# Side-chain changes in a nanobody against Peptidase M6

Target, bacterial Peptidase M6 (possibly one domain of it): MNFSNKAVTRTFASPNSQNCWGYLATIGWRKIKTSTNDGSTNLFMMLNAAKASGKTVSGTIEDSTSQITILYLN

Starting binder, a nanobody (VHH): QVQLQESGGGLVQAGGSLRLSCAASGFISSNSDAGWYRQAPGKEREFVAWITSRGDIDYADSVKGRFTISRDNAKNTVYLQMNSLKPEDTAVYYCARVGMRRGDLYQYWGQGTQVTVSS

Structure prediction before any mutation:
Amino acid sequence: MNFSNKAVTRTFASPNSQNCWGYLATIGWRKIKTSTNDGSTNLFMMLNAAKASGKTVSGTIEDSTSQITILYLN
Amino acid sequence: QVQLQESGGGLVQAGGSLRLSCAASGFISSNSDAGWYRQAPGKEREFVAWITSRGDIDYADSVKGRFTISRDNAKNTVYLQMNSLKPEDTAVYYCARVGMRRGDLYQYWGQGTQVTVSS
């Protein structure tokens, strides 16, 4: 699923490896795809940058996992 | 075990109203986020409404102004008041919860309740 111009209103992380989530307006809670630690960190930083700045994100949610795989900070 | 039990679905004429309920049992905290998704035949499941543990509310554009989400934390229940129903609202409606357990987020789904809006 591709998405465009969604606000990030909440983020969540825990000390567990690759456990990073964001709430995307009108999409719901989505976990960042578990693959690599730096992949999780990179995308989580973009979610938090969007939340803090009030900017939106566009990107991709992988259908098989329902996890965020790509983000663009608008 | 976590159980989400939807109720209140059924057949209704266009322009009518229904109220869906979703009661949670088990270890799901009343401090969880909760909401509703729906799936029409041949379509993907779509977001309908969400209410956070703090009471912040989010609606899909297609239902804004017609549907109202609310929660009763004492009963651990989430409601969806659906007014001015249209045939396009026909779907299976799923309750969802996102809660924290032992430092992790978990997402839980109900079994769904059918809503059919006839013209």

The target site combines strand residues, including Arg10, Phe12, Trp21, Tyr23, Ile27 and Trp29, with polar loop residues such as Ser14, Asn16, Asn19 and Thr26. Numbering runs sequentially along each chain and follows no antibody scheme.

Every structure and every effect on binding described here is computed, with no experiment behind it. Each design changes the best binder so far, called the parent sequence.

## Design 1: Asp104 to Leu

Binder Asp104, in CDR3, hydrogen-bonds to target Ser14, Asn16 and Asn19. Does changing it to Leu make the nanobody a weaker binder?

Prediction: Yes, far weaker.

No reliable binding pose emerges. Leucine's side chain cannot form hydrogen bonds, so it probably leaves this polar target loop unsatisfied. The change is dropped.

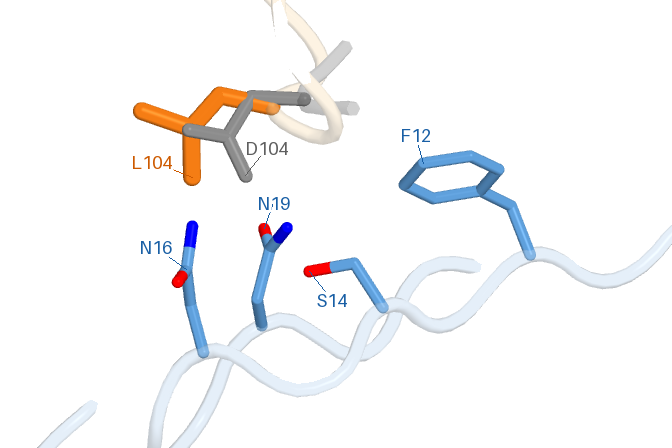
Asp104 to Leu, with the old side chain gray, the new one orange, and target Phe12, Ser14, Asn16 and Asn19 blue. Here and below, any dashes link polar atoms that lie close in one sampled model; the text goes by what most predictions agree on, which may be fewer bonds.

## Design 2: Asp104 to Glu

Glu keeps the charge that binder Asp104 presents to target Ser14, Asn16 and Asn19. Is a colleague right to think this variant binds more poorly than the parent sequence?

Prediction: Yes, much more poorly.

The binder's placement is uncertain. Charge alone seems insufficient, and the extra methylene may push the carboxylate out of position. Asp stays.

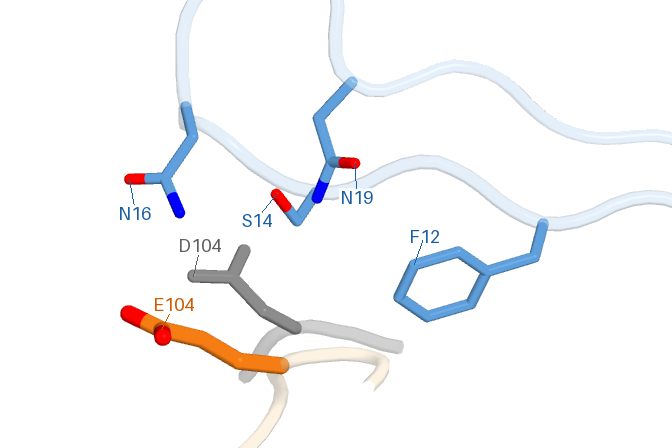
Asp104 to Glu beside target Phe12, Ser14, Asn16 and Asn19.

## Design 3: Leu105 to Asp

Binder Leu105, in CDR3, rests against target Phe12, Trp21 and Trp29. How does the Asp variant stack up against the parent sequence?

Prediction: Far behind it.

The complex has no dependable model. Burying a charge among aromatic rings likely costs hydration while giving up hydrophobic contact. Asp is set aside.

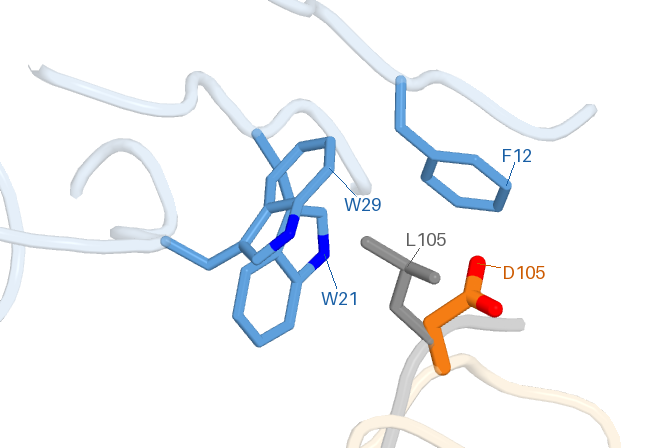
Leu105 to Asp, laid onto the earlier design's pose, with target Phe12, Trp21 and Trp29.

## Design 4: Thr52 to Trp

Binder Thr52, in CDR2, only grazes target Arg10. What effect does changing it to Trp have on affinity?

Prediction: Affinity decreases sharply.

There is no trustworthy pose to inspect, but the bulky double ring may need more room than this spot offers. The parent sequence stands.

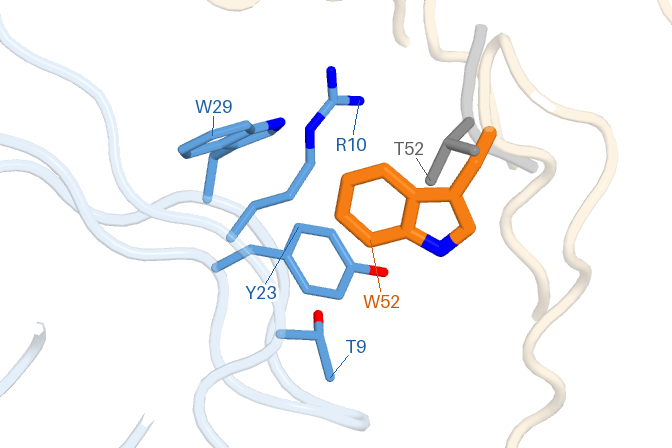
Thr52 to Trp near target Thr9, Arg10, Tyr23 and Trp29.

## Design 5: Gln107 to Val

Binder Gln107, in CDR3, lightly brushes target Trp29. Is the Val variant better, worse or a tie?

Prediction: Worse, by a wide margin.

No convincing arrangement of the two proteins appears, and so light a contact does not explain the loss. Valine, which branches close to the backbone, may disturb the shape of CDR3. Gln stays.

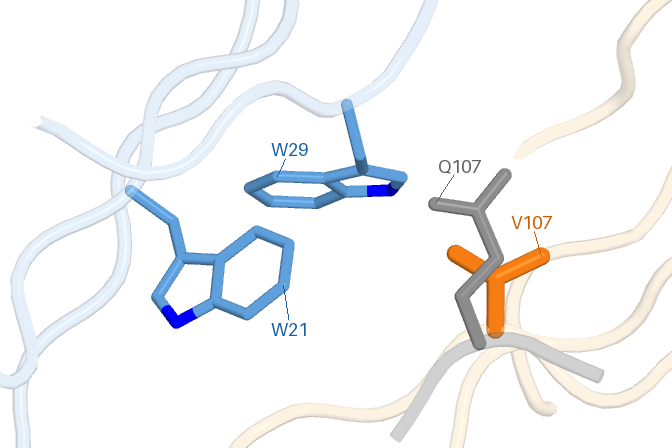
Gln107 to Val near target Trp21 and Trp29.

## Design 6: Leu105 to Met

Binder Leu105 sits against the target's aromatic cluster of Phe12, Trp21 and Trp29. Does changing it to Met weaken binding?

Prediction: No, it strengthens binding.

Met touches the same rings, and its flexible, unbranched chain probably fits them more closely. Elsewhere, binder Asp58 gains packing against target Tyr23, and the backbone of binder Gly103 hydrogen-bonds to target Asn19, while binder Asp104 loses its bond to target Ser14. This design becomes the parent sequence.

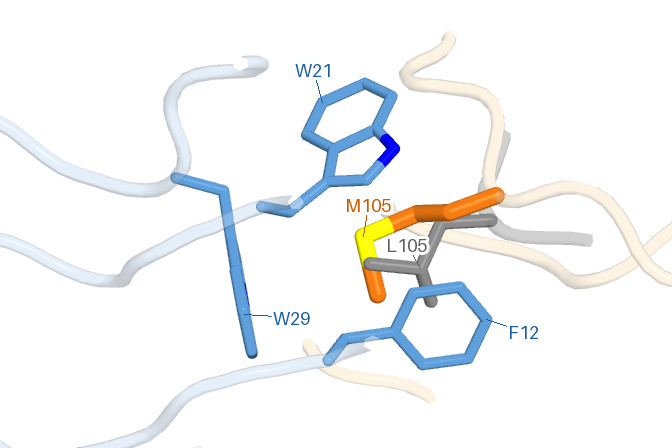
Leu105 to Met with target Phe12, Trp21 and Trp29.

## Design 7: Asp104 to Glu

With Met105 beside it, binder Asp104 hydrogen-bonds to target Asn19. Is it true, as a colleague suspects, that the Glu variant binds more poorly than this parent sequence?

Prediction: Yes, more poorly.

Glu instead lies against target Asn16 and hydrogen-bonds to it. Its longer reach apparently carries the carboxylate to a less useful partner, and the change is dropped.

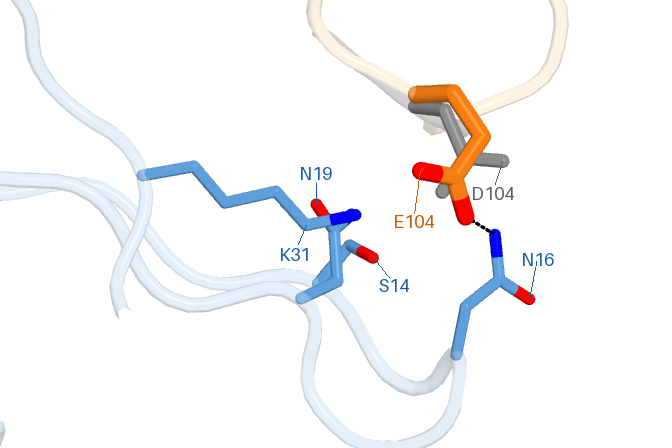
Asp104 to Glu among target Ser14, Asn16, Asn19 and Lys31.

## Design 8: Met105 to Val

Binder Met105 nestles among target Phe12, Trp21 and Trp29. How does the Val variant compare with the parent sequence on binding?

Prediction: It falls far behind.

The binder cannot be placed with confidence. Valine is hydrophobic but shorter than Leu or Met, and probably fails to fill the space between the rings. Met stays.

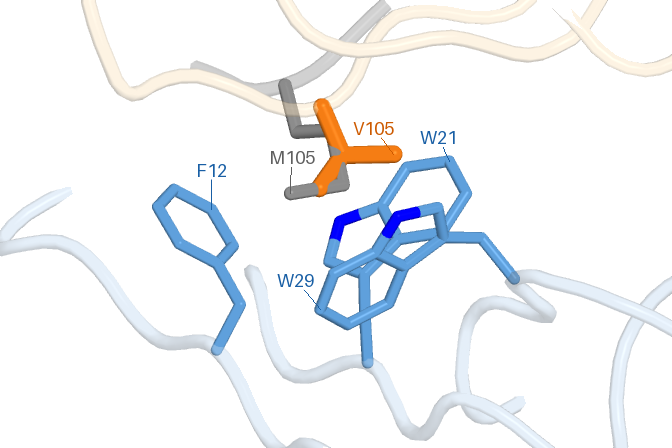
Met105 to Val with target Phe12, Trp21 and Trp29.

## Design 9: Met100 to Trp

Binder Met100, in CDR3, leans on target Phe12. What does changing it to Trp do to affinity?

Prediction: Affinity decreases.

Trp still meets target Phe12 but finds no new partner, and binder Asp58 loses its packing against target Tyr23. The rigid ring may subtly disturb the wider fit. It is not kept.

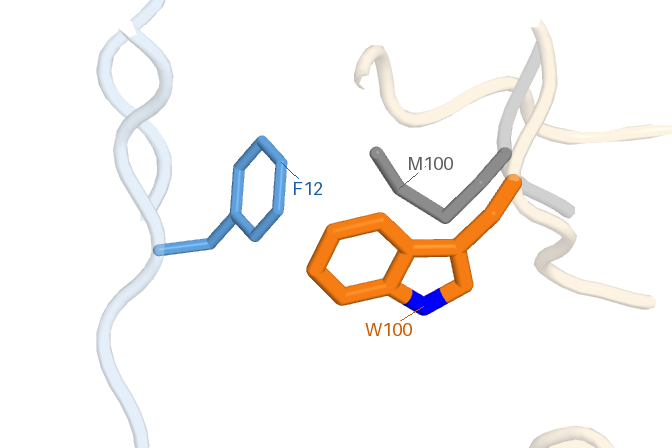
Met100 to Trp beside target Phe12.

## Design 10: Asp104 to Ser

Binder Asp104, hydrogen-bonded to target Asn19, becomes a small, neutral Ser. Which tag fits: better, worse or tie?

Prediction: Much worse.

Ser hydrogen-bonds to target Ser14 and Asn19, but the binder shifts. Binder Asp33 loses its hydrogen bond to target Trp29, and binder Tyr37 its bond to the backbone of target Ile27. Local hydrogen bonds apparently cannot replace the shape and charge of Asp, which stays.

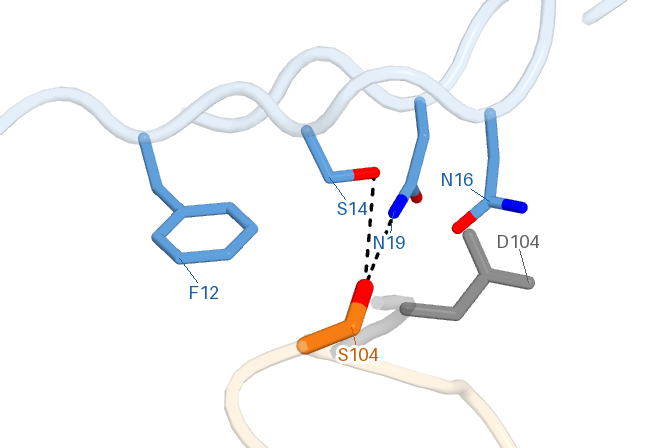
Asp104 to Ser beside target Phe12, Ser14, Asn16 and Asn19.

## Design 11: Val98 to Leu

Binder Val98, in CDR3, lies against target Trp29. Does Leu here make a weaker binder?

Prediction: Yes, weaker.

Leu touches the same ring, so the contacts do not explain the decline, though the larger side chain may crowd its surroundings. Val is retained.

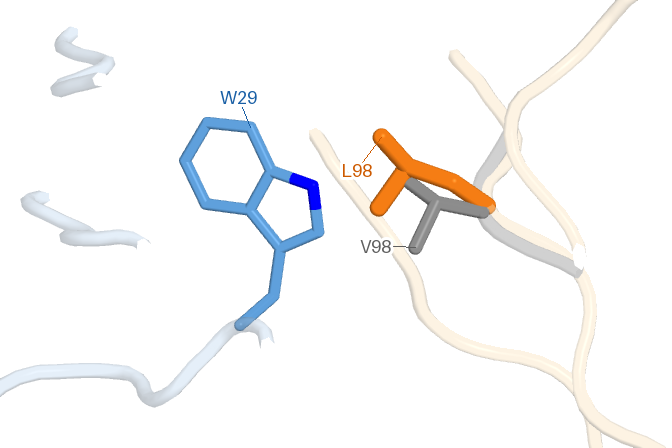
Val98 to Leu beside target Trp29.

## Design 12: Gln107 to Val

Binder Gln107, still only skimming target Trp29, changes to Val in the parent sequence carrying Met105. A colleague expects poorer binding; is that fair?

Prediction: Yes, binding is far poorer.

Val meets target Trp21 in a shifted pose. Binder Asp33 loses its salt bridge to target Arg10, and binder Tyr37 trades target Ile27 for target Ser66. Val fares badly in both backgrounds, suggesting that Gln helps position CDR3. Gln stays.

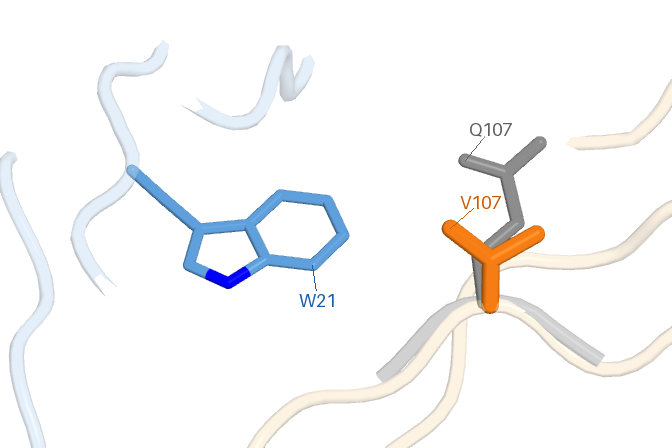
Gln107 to Val near target Trp21, with the old binder laid onto the new pose.

## Design 13: Arg102 to Tyr and Asp104 to Leu

In the binder's CDR3, the Arg102 backbone hydrogen-bonds to target Asn16, and Asp104 bonds to target Asn19. With Tyr and Leu in their respective places, how does the design stack up against the parent sequence?

Prediction: Far behind it.

No credible pose results. Leu104 alone does similar harm in design 1 and could account for this, leaving the effect of Tyr102 unknown. Neither is kept.

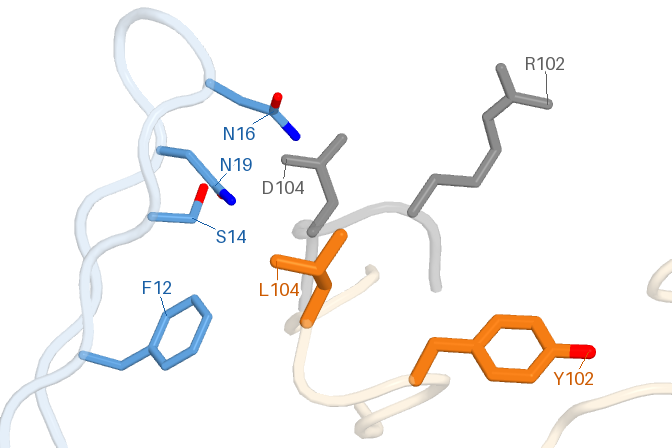
Arg102 to Tyr and Asp104 to Leu with target Phe12, Ser14, Asn16 and Asn19.

## Design 14: Asp104 to Glu and Gln107 to Phe

Binder Asp104 bonds to target Asn19, while binder Gln107 just reaches target Trp29. How does affinity respond when they become Glu and Phe, respectively?

Prediction: It drops steeply.

Glu hydrogen-bonds to target Ser14, Asn16 and Asn19, and Phe contacts target Ser66. However, the binder moves, and its Asp33 and Tyr37 lose their bonds to target Trp29 and Ile27. Glu alone costs less in design 7, so Phe probably adds to the damage. Both are dropped.

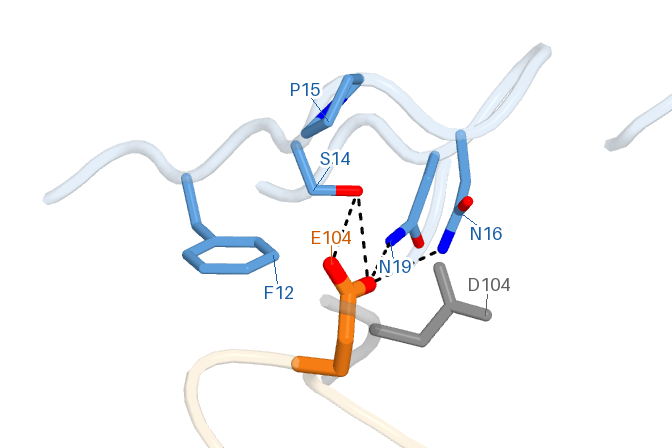
Asp104 to Glu with target Phe12, Ser14, Pro15, Asn16 and Asn19.

## Design 15: Asp58 to Gln

Binder Asp58, in CDR2, sits against target Tyr23 and Thr26, hydrogen-bonding to the former and to the backbone of the latter. Should the Gln variant be tagged better, worse or tie?

Prediction: Roughly a tie.

Gln rests on target Ile27 in a rearranged complex. Binder Asp33 loses target Arg10 but bonds to the backbone of target Trp29, while binder Tyr37 moves to target Asp63 and Ser66. Gains may offset losses, so a shifted pose need not be harmful in itself. The parent sequence keeps Asp58.

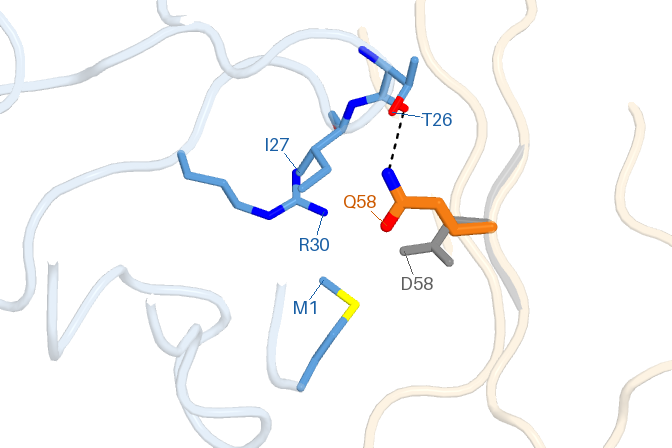
Asp58 to Gln with target Met1, Thr26, Ile27 and Arg30, the old binder laid onto the new pose.

## Design 16: Met105 to Tyr

Binder Met105 contacts the rings of target Phe12, Trp21 and Trp29. Does an aromatic Tyr in its place weaken binding?

Prediction: Yes, greatly.

The modelled complex is unreliable. A rigid ring with a polar tip is probably too bulky for a space that accepts Met or Leu. Met stays.

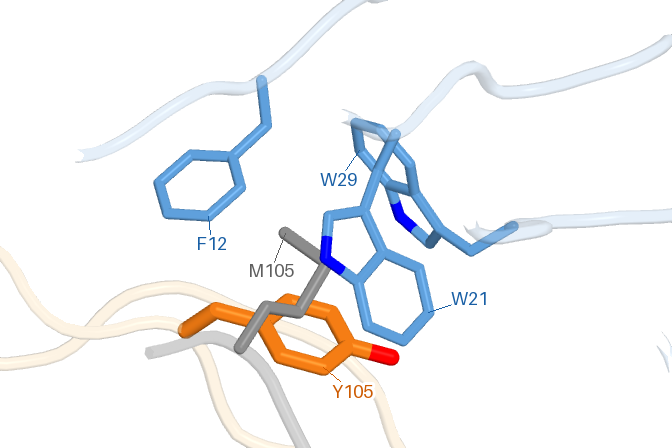
Met105 to Tyr with target Phe12, Trp21 and Trp29.

## Design 17: Asp104 to Gly

Binder Asp104, the hydrogen-bond partner of target Asn19, becomes Gly. Would you agree with a colleague who expects poorer binding?

Prediction: Yes, much poorer.

No clear pose emerges. Glycine offers the target loop no side chain and may also make CDR3 too flexible. The parent sequence stands.

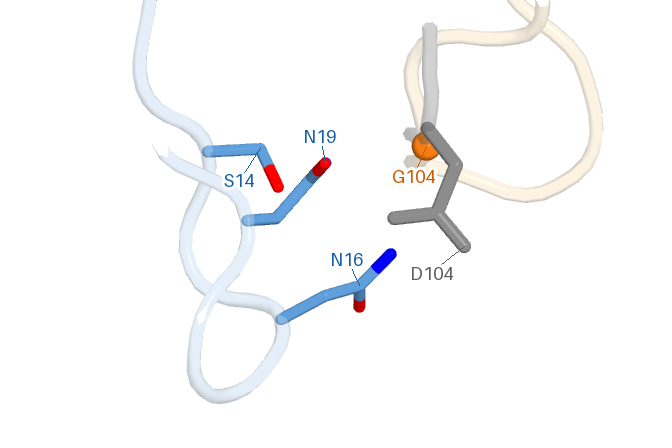
Asp104 to Gly near target Ser14, Asn16 and Asn19.

## Design 18: Thr52 to Phe

In the current parent sequence, binder Thr52 rests against target Arg10. How does the Phe variant compare on binding?

Prediction: It comes out ahead.

Phe contacts both Arg10 and Tyr23 on the target, and the salt bridge to Arg10 passes from binder Asp33 to binder Asp56. A flat ring plausibly suits both the arginine's charged plane and the tyrosine. Trp in design 4 may simply be too large, although its parent sequence also differs. Phe52 is carried forward.

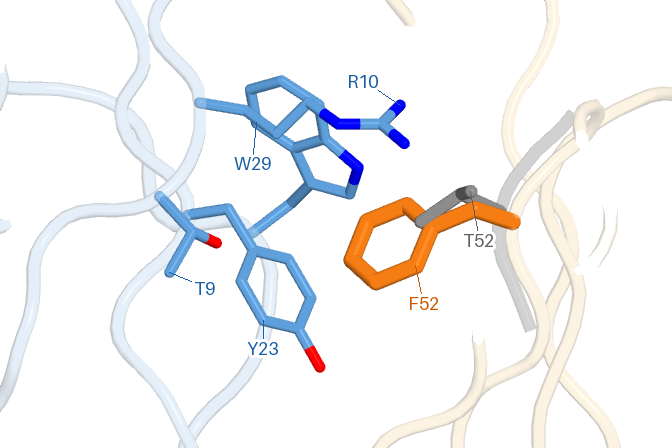
Thr52 to Phe near target Thr9, Arg10, Tyr23 and Trp29.

## Design 19: Ala34 to Ser and Arg54 to Asp

Neither binder Ala34, in CDR1, nor binder Arg54, in CDR2, keeps a lasting contact with the target. What is the effect on affinity of changing them to Ser and Asp, respectively?

Prediction: Affinity increases.

Binder Asp54 forms a salt bridge with target Arg10, binder Ser34 gains no stable target partner, and binder Val98 loses contact with target Trp29. Turning a positive charge negative near an arginine is a plausible reason, but neither change is tested alone, so the credit belongs to the pair. Both are kept.

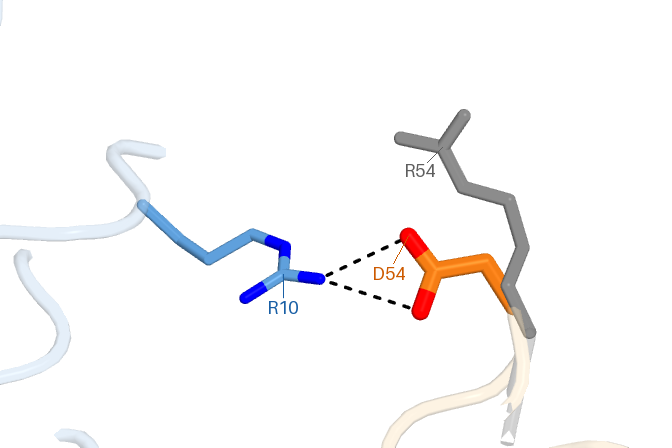
Arg54 to Asp beside target Arg10.

## The best design overall

Design 19 carries Ala34 to Ser, Thr52 to Phe, Arg54 to Asp and Leu105 to Met. It is predicted to bind far better than the starting binder, and its interface is modelled with confidence.

Final sequence: QVQLQESGGGLVQAGGSLRLSCAASGFISSNSDSGWYRQAPGKEREFVAWIFSDGDIDYADSVKGRFTISRDNAKNTVYLQMNSLKPEDTAVYYCARVGMRRGDMYQYWGQGTQVTVSS

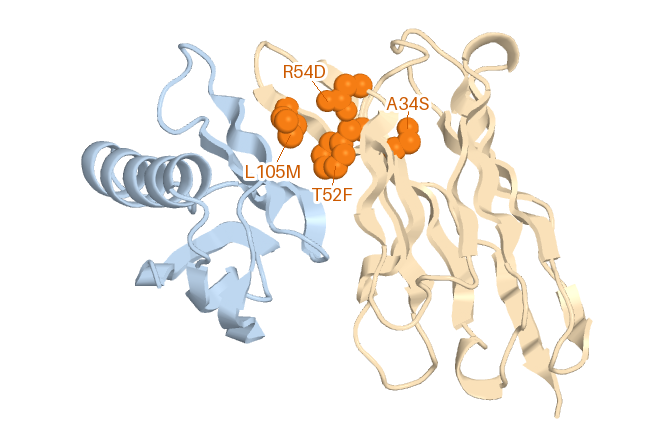
The whole final complex, with the target pale blue, the binder pale orange and side chains that differ from the start as orange spheres.

## What this target wants from a binder

At the target's cluster of Phe12, Trp21 and Trp29, the predictions favor a flexible hydrophobic side chain at binder position 105. Met leads Leu, while short Val, bulky Tyr and charged Asp do much worse. Nearby on the binder, Met100 and Val98 are preferred to the larger replacements tried.

For the target's polar loop, they favor Asp at binder position 104 over Glu, Ser, Gly or Leu. In the final model it hydrogen-bonds to target Asn19 and Trp21 and forms a salt bridge with target Lys31. The backbone of binder Arg102 and Gly103 adds bonds to target Ser14, Asn16 and Asn19.

Around target Arg10, the favored binder has Phe52 with acidic Asp54 and Asp56 alongside. Binder Phe47, Trp50 and Asp58 cover the target stretch from Tyr23 to Trp29, supported by hydrogen bonds from binder Asp33 and Tyr37.

The predictions also argue against Trp at binder position 52 and against Val, and probably Phe, in place of binder Gln107. A residue can matter even when it hardly meets the target.